# Substitutions in a minibinder against the 3-isopropylmalate dehydratase small subunit

The target is the 3-isopropylmalate dehydratase small subunit from Desulfovibrionales.

Target sequence: MPFTGVSHKVGEHIDTDAIIPARFLVTTDPKKLGENCMEGLEHGWVKRVQVGDILVAERNFGCGSSREHAPIAILGAGMKAVIAHSFARIFYRNAFNMGLLLLEIGDDVNKIKDGDKLEVSPEEGVIKNLTTGETIKVPALSPVMQNLIDKGGLVNYVREEIEAEGK

Starting binder sequence: GEEARREWEERARLILQGHQPALIFFGEAYEDAKGRDERAHRIILALYDQAAREYRAHKEQVAREQ

The two are predicted to dock like this:
Amino acid sequence: MPFTGVSHKVGEHIDTDAIIPARFLVTTDPKKLGENCMEGLEHGWVKRVQVGDILVAERNFGCGSSREHAPIAILGAGMKAVIAHSFARIFYRNAFNMGLLLLEIGDDVNKIKDGDKLEVSPEEGVIKNLTTGETIKVPALSPVMQNLIDKGGLVNYVREEIEAEGK
Amino acid sequence: GEEARREWEERARLILQGHQPALIFFGEAYEDAKGRDERAHRIILALYDQAAREYRAHKEQVAREQ
């Protein structure tokens, strides 16, 4: 299922404190975390985001301390995916646990500028930059991972399966 | 030709790269749940098995297209 959104591009080594500072970790409420997404990078950053927009980053996105609150904040801001050069391993795991789609594209991230309109087709393995006309090929998301994202991540998937078994 | 071979090799690489992360992710999740939550462990093992089946099927498809 392709989706379209505007790119909000950030830099390298955006750590979990930048994504959601420690002072906001008193809650796991996606709405409250989403309202403060990227507060460690720039006050009020999230006000630029429209629901469906896409976070784009450089190297090592999500480095620093392990925080489930970071992917929750990104989802709570209305962004369904992050496209980056590369991700910190622990962030990658936390994101798929919480249902945040990550697309790792290496140096092809240089083909995306802040404010570009993107069409993302995870199953086809394609990102179309609608602003520039460029197409970026990415590893296609496997069916099991696509289903996991559709179900809201591993934590939610497992909870629902356990509940279904109890019936 | 050589250019067609390079294009096939690049496509094959991208296809395989899309499936390997699922194996790694579910393998790590399986180990984390092991011995702590038997129902979660079993469900994650089933997801790992599905990822492995998808990966094997895809490798066979890539081999046929070479």

All structures and effects on binding described here are computed predictions, not laboratory measurements.

## Candidate 1

Rate E to D at binder position 28 together with E to Y at position 54: helps, hurts, or neutral?

Result: Hurts, with a large predicted loss against the starting design. There, E28 in the first helix forms a salt bridge with target R89, while E54 in the second rests against target P143 and V144 and hydrogen-bonds to the V144 backbone. The variant has no reliable placement on the target. A shorter acid or a bulky ring could disrupt these links, but their effects cannot be separated.

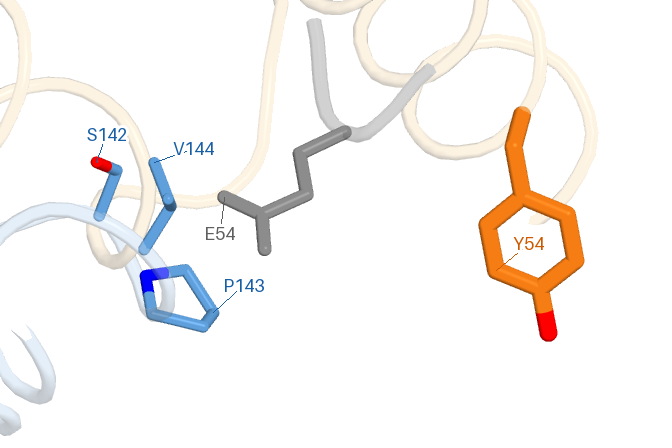
E to Y at position 54, overlaid on the earlier pose, with the old side chain gray, the new one orange and target S142, P143 and V144 blue. These views use one predicted model apiece and draw its polar contacts as dashes; the discussion ignores those that don't recur across predictions.

## Candidate 2

A quick check on F to L at position 25 with L to M at position 47: gain, loss, or wash?

Result: A large predicted loss. Binder F25, in the first helix, lies among target R93, F96, N97, M145, L148 and L154, and binder L47, in the second, meets target Y157. No dependable complex emerges for the variant. Leucine may underfill the ring's space, though either substitution could be responsible.

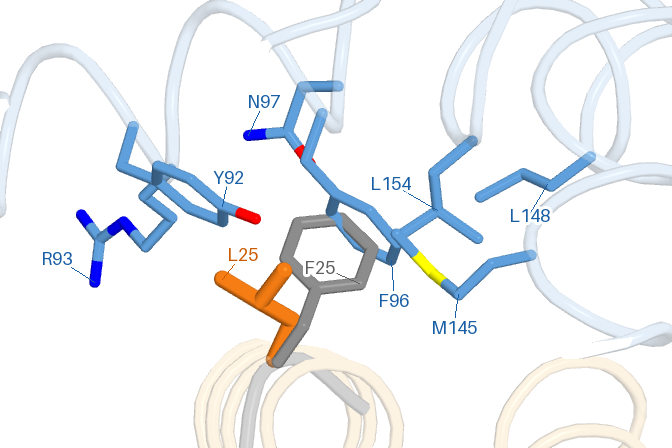
F to L at position 25, with target residues including F96, M145 and L154.

## Candidate 3

Is binding preserved with R to M at position 42?

Result: No, predicted binding is greatly reduced. Binder R42, in the second helix, pairs with the negative charge of target E165. Uncharged methionine cannot form that salt bridge, which may be why the variant's placement becomes uncertain.

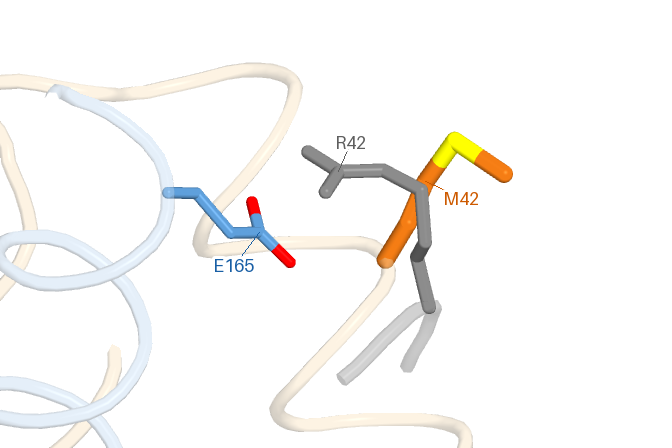
R to M at position 42, beside target E165.

## Candidate 4

How does F to W at position 25 look for binding?

Result: Poor; modelled binding deteriorates sharply. Tryptophan is still aromatic, yet the variant has no trustworthy bound arrangement. Its larger ring system may not fit between target F96, M145 and L154.

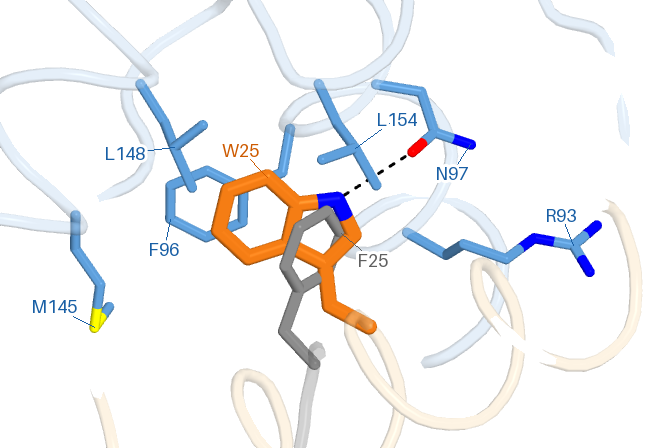
F to W at position 25, with target residues including R93, F96 and M145.

## Candidate 5

Might I to N at position 43 be expected to weaken binding?

Result: Yes, much poorer binding is expected. Binder I43, in the second helix, nestles against Y157, V158, E161 and I162 on a target helix. The variant cannot be placed reliably, plausibly because a polar amide is a poor partner for this largely nonpolar patch.

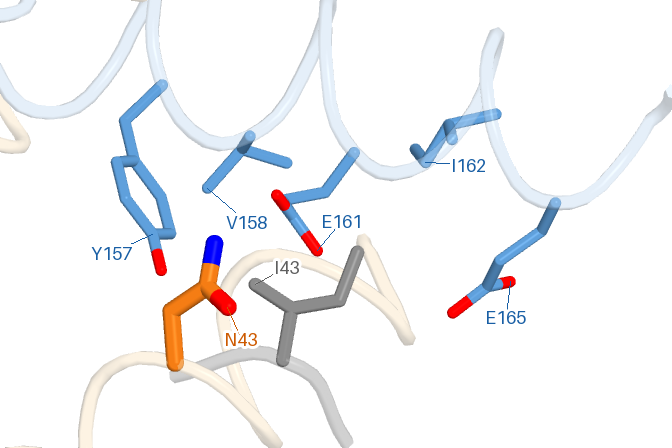
I to N at position 43, overlaid on the earlier pose near target Y157, V158 and I162.

## Candidate 6

With D to I at position 32 and I to K at position 43, does the binder become less sticky toward the target?

Result: Yes, it is predicted to be far less sticky. Binder D32, in the first helix, forms a salt bridge with target R93 that isoleucine cannot make, and lysine brings a charge to the nonpolar site of binder I43. Either could explain why no convincing complex appears.

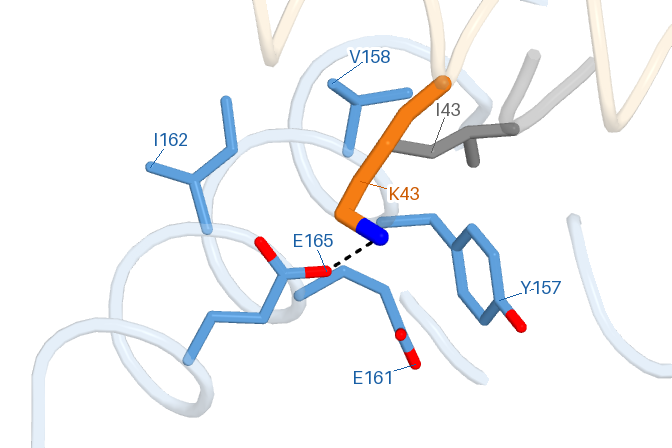
I to K at position 43, near target Y157, V158, E161 and I162.

## Candidate 7

Rate F to L at position 26: helps, hurts, or neutral?

Result: Helps, according to the prediction, and this candidate replaces the start as the best design so far. Binder F26, in the first helix, touches target V144, M145 and L148. Leucine keeps only V144, and binder F25 also loses target L148. These losses do not explain the gain, though a smaller side chain may let the helix settle more comfortably.

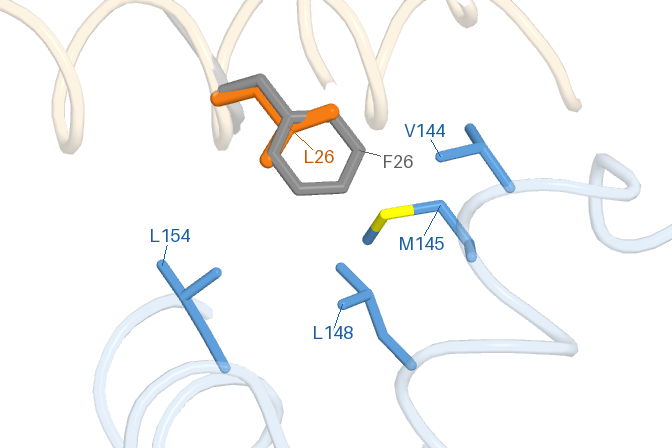
F to L at position 26, with target V144, M145, L148 and L154.

## Candidate 8

A quick check on R to I at position 39: gain, loss, or wash?

Result: A large computed loss against the best design so far. Binder R39, in the second helix, leans on target I162. The variant's placement is uncertain; short, branched isoleucine may lack the reach of arginine's long hydrocarbon stem.

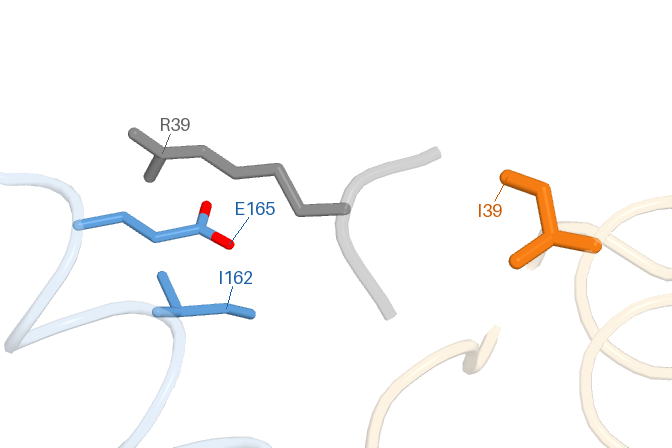
R to I at position 39, overlaid on the earlier pose near target I162 and E165.

## Candidate 9

Is binding preserved with I to M at position 43?

Result: No, it is predicted to fall steeply. Methionine is hydrophobic too, but gives no dependable complex here. The patch around target V158 and I162 may favor isoleucine's compact, branched shape over a flexible chain.

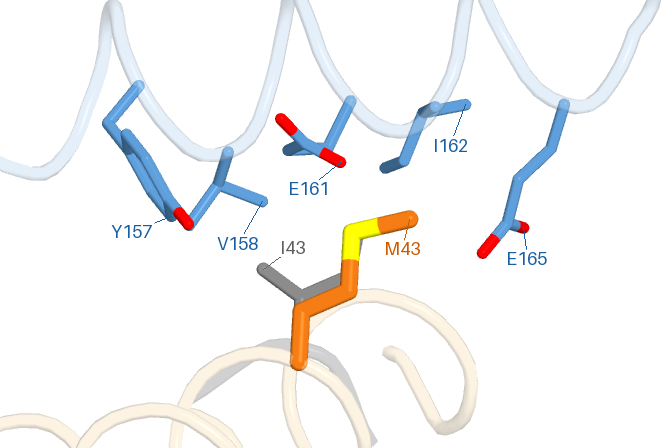
I to M at position 43, near target Y157, V158, E161 and I162.

## Candidate 10

How does E to W at position 28, combined with I to F at position 43, look for binding?

Result: Poor; predicted binding deteriorates greatly. Binder W28 lies against target R89 and R93 but cannot keep the salt bridges that glutamate makes with them. Binder F43 retains only target E161, and binder L26 loses target V144. Lost charge pairing and poorer packing may both contribute.

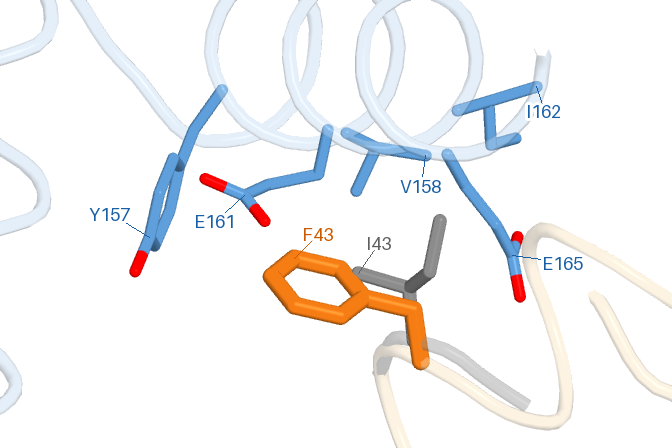
I to F at position 43, with target Y157, V158, E161 and I162.

## Candidate 11

Might A to E at position 4 be expected to weaken binding?

Result: No; predicted binding is about the same, and the substitution is not carried forward. Neither residue at this early position in the binder's first helix makes lasting contact with the target, which probably explains why the added charge is tolerated.

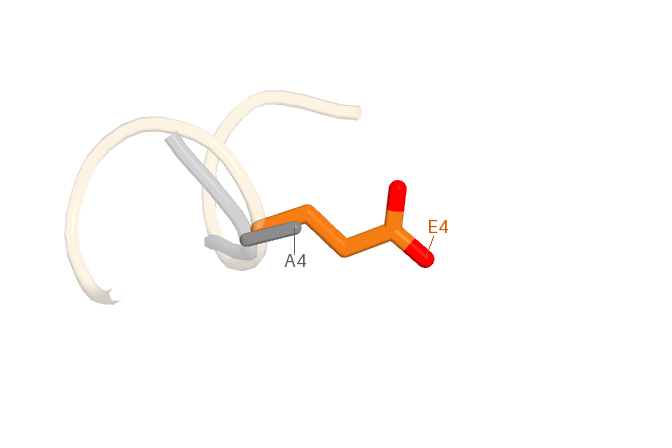
A to E at position 4, with no target residue near enough to draw.

## Candidate 12

With I to F at position 43 alone, does the binder become less sticky?

Result: Yes, far less sticky in the prediction. The ring touches target E161, I162 and E165 but gives up Y157 and V158, suggesting that it cannot occupy isoleucine's niche. This substitution is damaging even without the position 28 change that accompanies it in candidate 10.

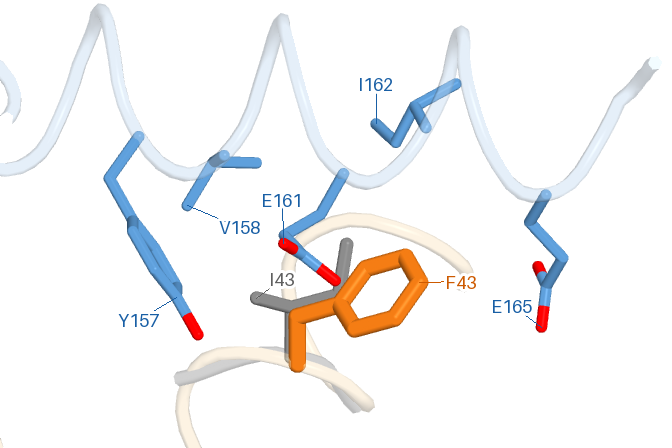
I to F at position 43, with target Y157, V158, E161, I162 and E165.

## Candidate 13

Rate Q to Y at position 50: helps, hurts, or neutral?

Result: Hurts, and the predicted loss is large. Binder Q50, in the second helix, rests against target V144. The variant has no reliable bound arrangement, perhaps because a rigid ring crowds a spot that accommodates slender glutamine.

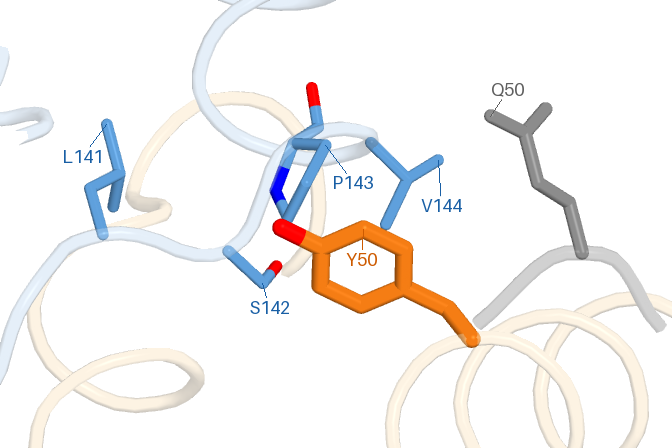
Q to Y at position 50, overlaid on the earlier pose near target L141, S142, P143 and V144.

## Candidate 14

A quick check on E to M at position 54: gain, loss, or wash?

Result: A large predicted loss. Methionine has similar reach to glutamate but is a poor replacement in the hydrogen bond to the backbone of target V144. Backbone NH groups near the start of a helix often welcome an acidic partner, and losing one could explain the uncertain placement both here and in candidate 1.

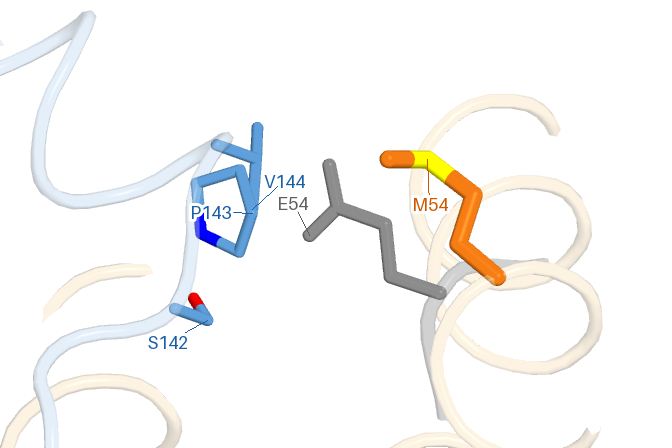
E to M at position 54, overlaid on the earlier pose near target S142, P143 and V144.

## Candidate 15

Is binding preserved with Y to A at position 30 and E to P at position 38?

Result: Preserved and improved in the prediction, so both join L26 in the best design so far. Neither position steadily touches the target before or after, so contacts do not explain the gain. Proline near the start of the binder's second helix might steady the fold, but neither substitution is tested alone.

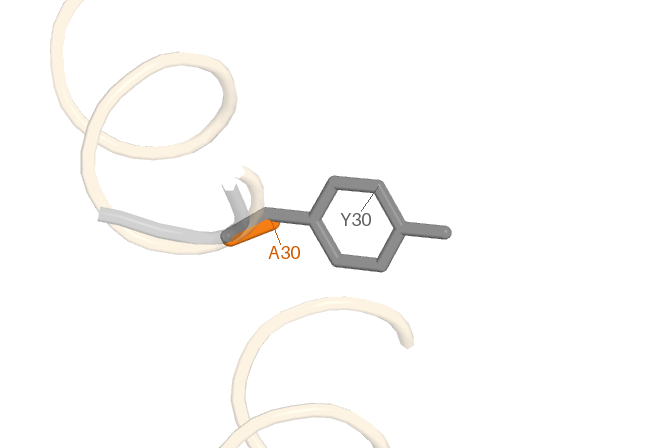
Y to A at position 30, with no target residue near enough to draw.

## Candidate 16

How does I to M at position 43 look for binding in this updated design?

Result: Poor; modelled binding deteriorates, though less severely than in candidate 9. Methionine reaches target E161, I162 and E165 while losing Y157 and V158. Phenylalanine makes the same trade in candidate 12, suggesting that touching target E165 does not repay the lost nonpolar packing.

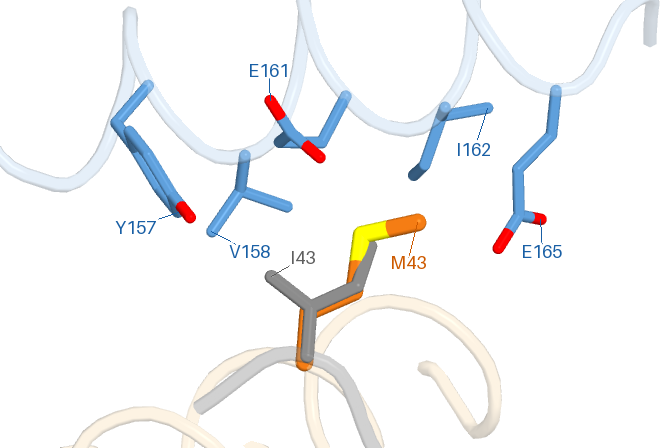
I to M at position 43, with target Y157, V158, E161, I162 and E165.

## Candidate 17

Might A to W at position 22 be expected to weaken binding?

Result: Yes, poorer binding is expected. Binder A22, in the first helix, touches target M145. Tryptophan keeps that contact and adds target Y92 and F96, while binder L47 gains target L148. The added contacts do not account for the decline, though the bulky ring may strain the fit.

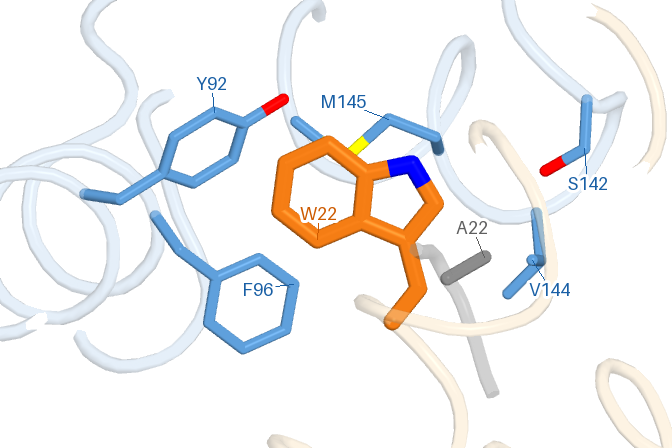
A to W at position 22, with target residues including Y92, F96 and M145.

## Candidate 18

With P to F at position 21, does the binder become less sticky?

Result: No, it is predicted to be far stickier and becomes the best design so far. Binder P21 only grazes target Y92, whereas F21 settles against target Y92, F96 and M145. Along the same first helix, binder E10 gains a salt bridge with target K137, and binder R11 gains both a salt bridge with target E124 and a hydrogen bond to its backbone. The ring probably suits this aromatic, nonpolar patch, and removing proline may also make the helix more regular.

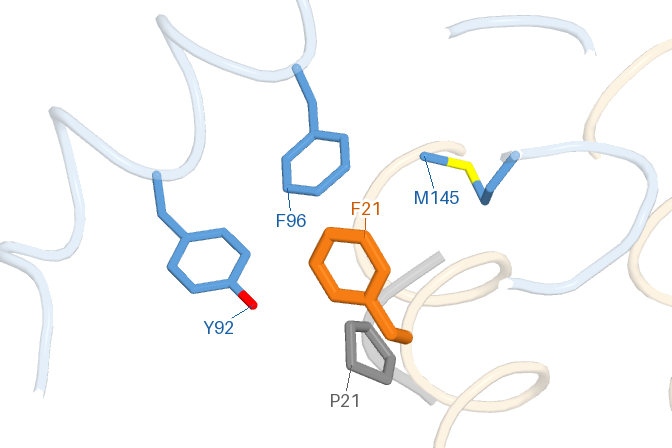
P to F at position 21, with target Y92, F96 and M145.

## Candidate 19

Rate Q to I at position 17 together with F to P at position 21: helps, hurts, or neutral?

Result: Hurts, with a large predicted loss, so neither is kept. Binder I17, in the first helix, touches target P139 as glutamine does. Proline again only brushes target Y92, and the links from binder E10 and R11 disappear, although binder F25 gains target N97. Candidate 18 points to the lost ring as the likely cause, leaving the effect of I17 unresolved.

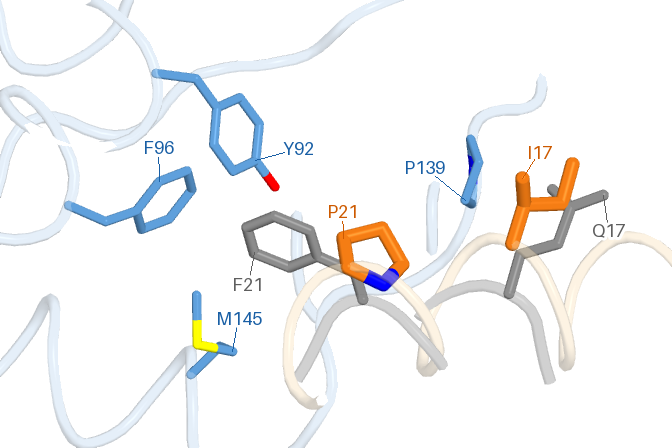
F to P at position 21 and Q to I at position 17, with target Y92, F96, P139 and M145.

## What this target wants from a binder

The best design overall is candidate 18, predicted to bind far better than the start. It carries P to F at position 21, F to L at position 26, Y to A at position 30 and E to P at position 38.

Final binder sequence: GEEARREWEERARLILQGHQFALIFLGEAAEDAKGRDPRAHRIILALYDQAAREYRAHKEQVAREQ

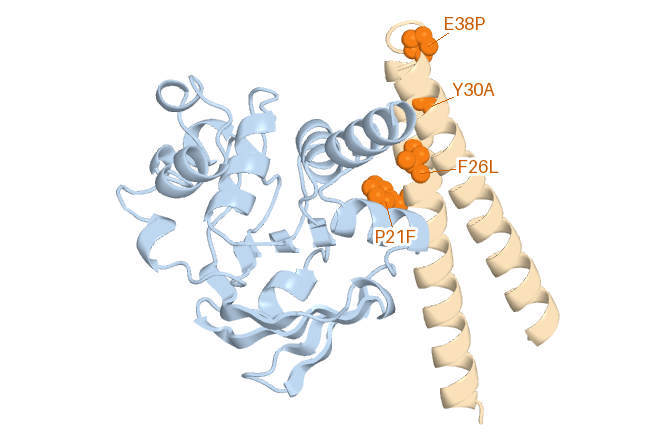
The whole final complex, with the target pale blue, the binder pale orange and side chains that differ from the start as orange spheres.

The predictions favor a closely fitted nonpolar center. On the binder's first helix, F21 and F25 together cover target Y92, F96, M145 and L154, with small A22 and medium-sized L26 alongside. On the second, I43 fits against target Y157, V158 and I162 and outperforms every replacement tried.

Around that center, they favor acidic binder residues at positions 28 and 32 facing target R93, arginine at 42 facing target E165, and glutamate at 54 for the backbone of target V144. The evidence for 28 and 32 comes only from paired substitutions. Long, flexible binder R39 and Q50 supply further packing, while E10 and R11 add salt bridges that are not tested directly. Away from the interface, binder A30 and P38 are favored as a pair.

The predictions argue against proline at binder position 21, tryptophan at 22 or 25, isoleucine at 39, tyrosine at 50, and trading the charge at 42 or 54 for methionine. Shape and chemical match appear to matter more than simply touching more of the target.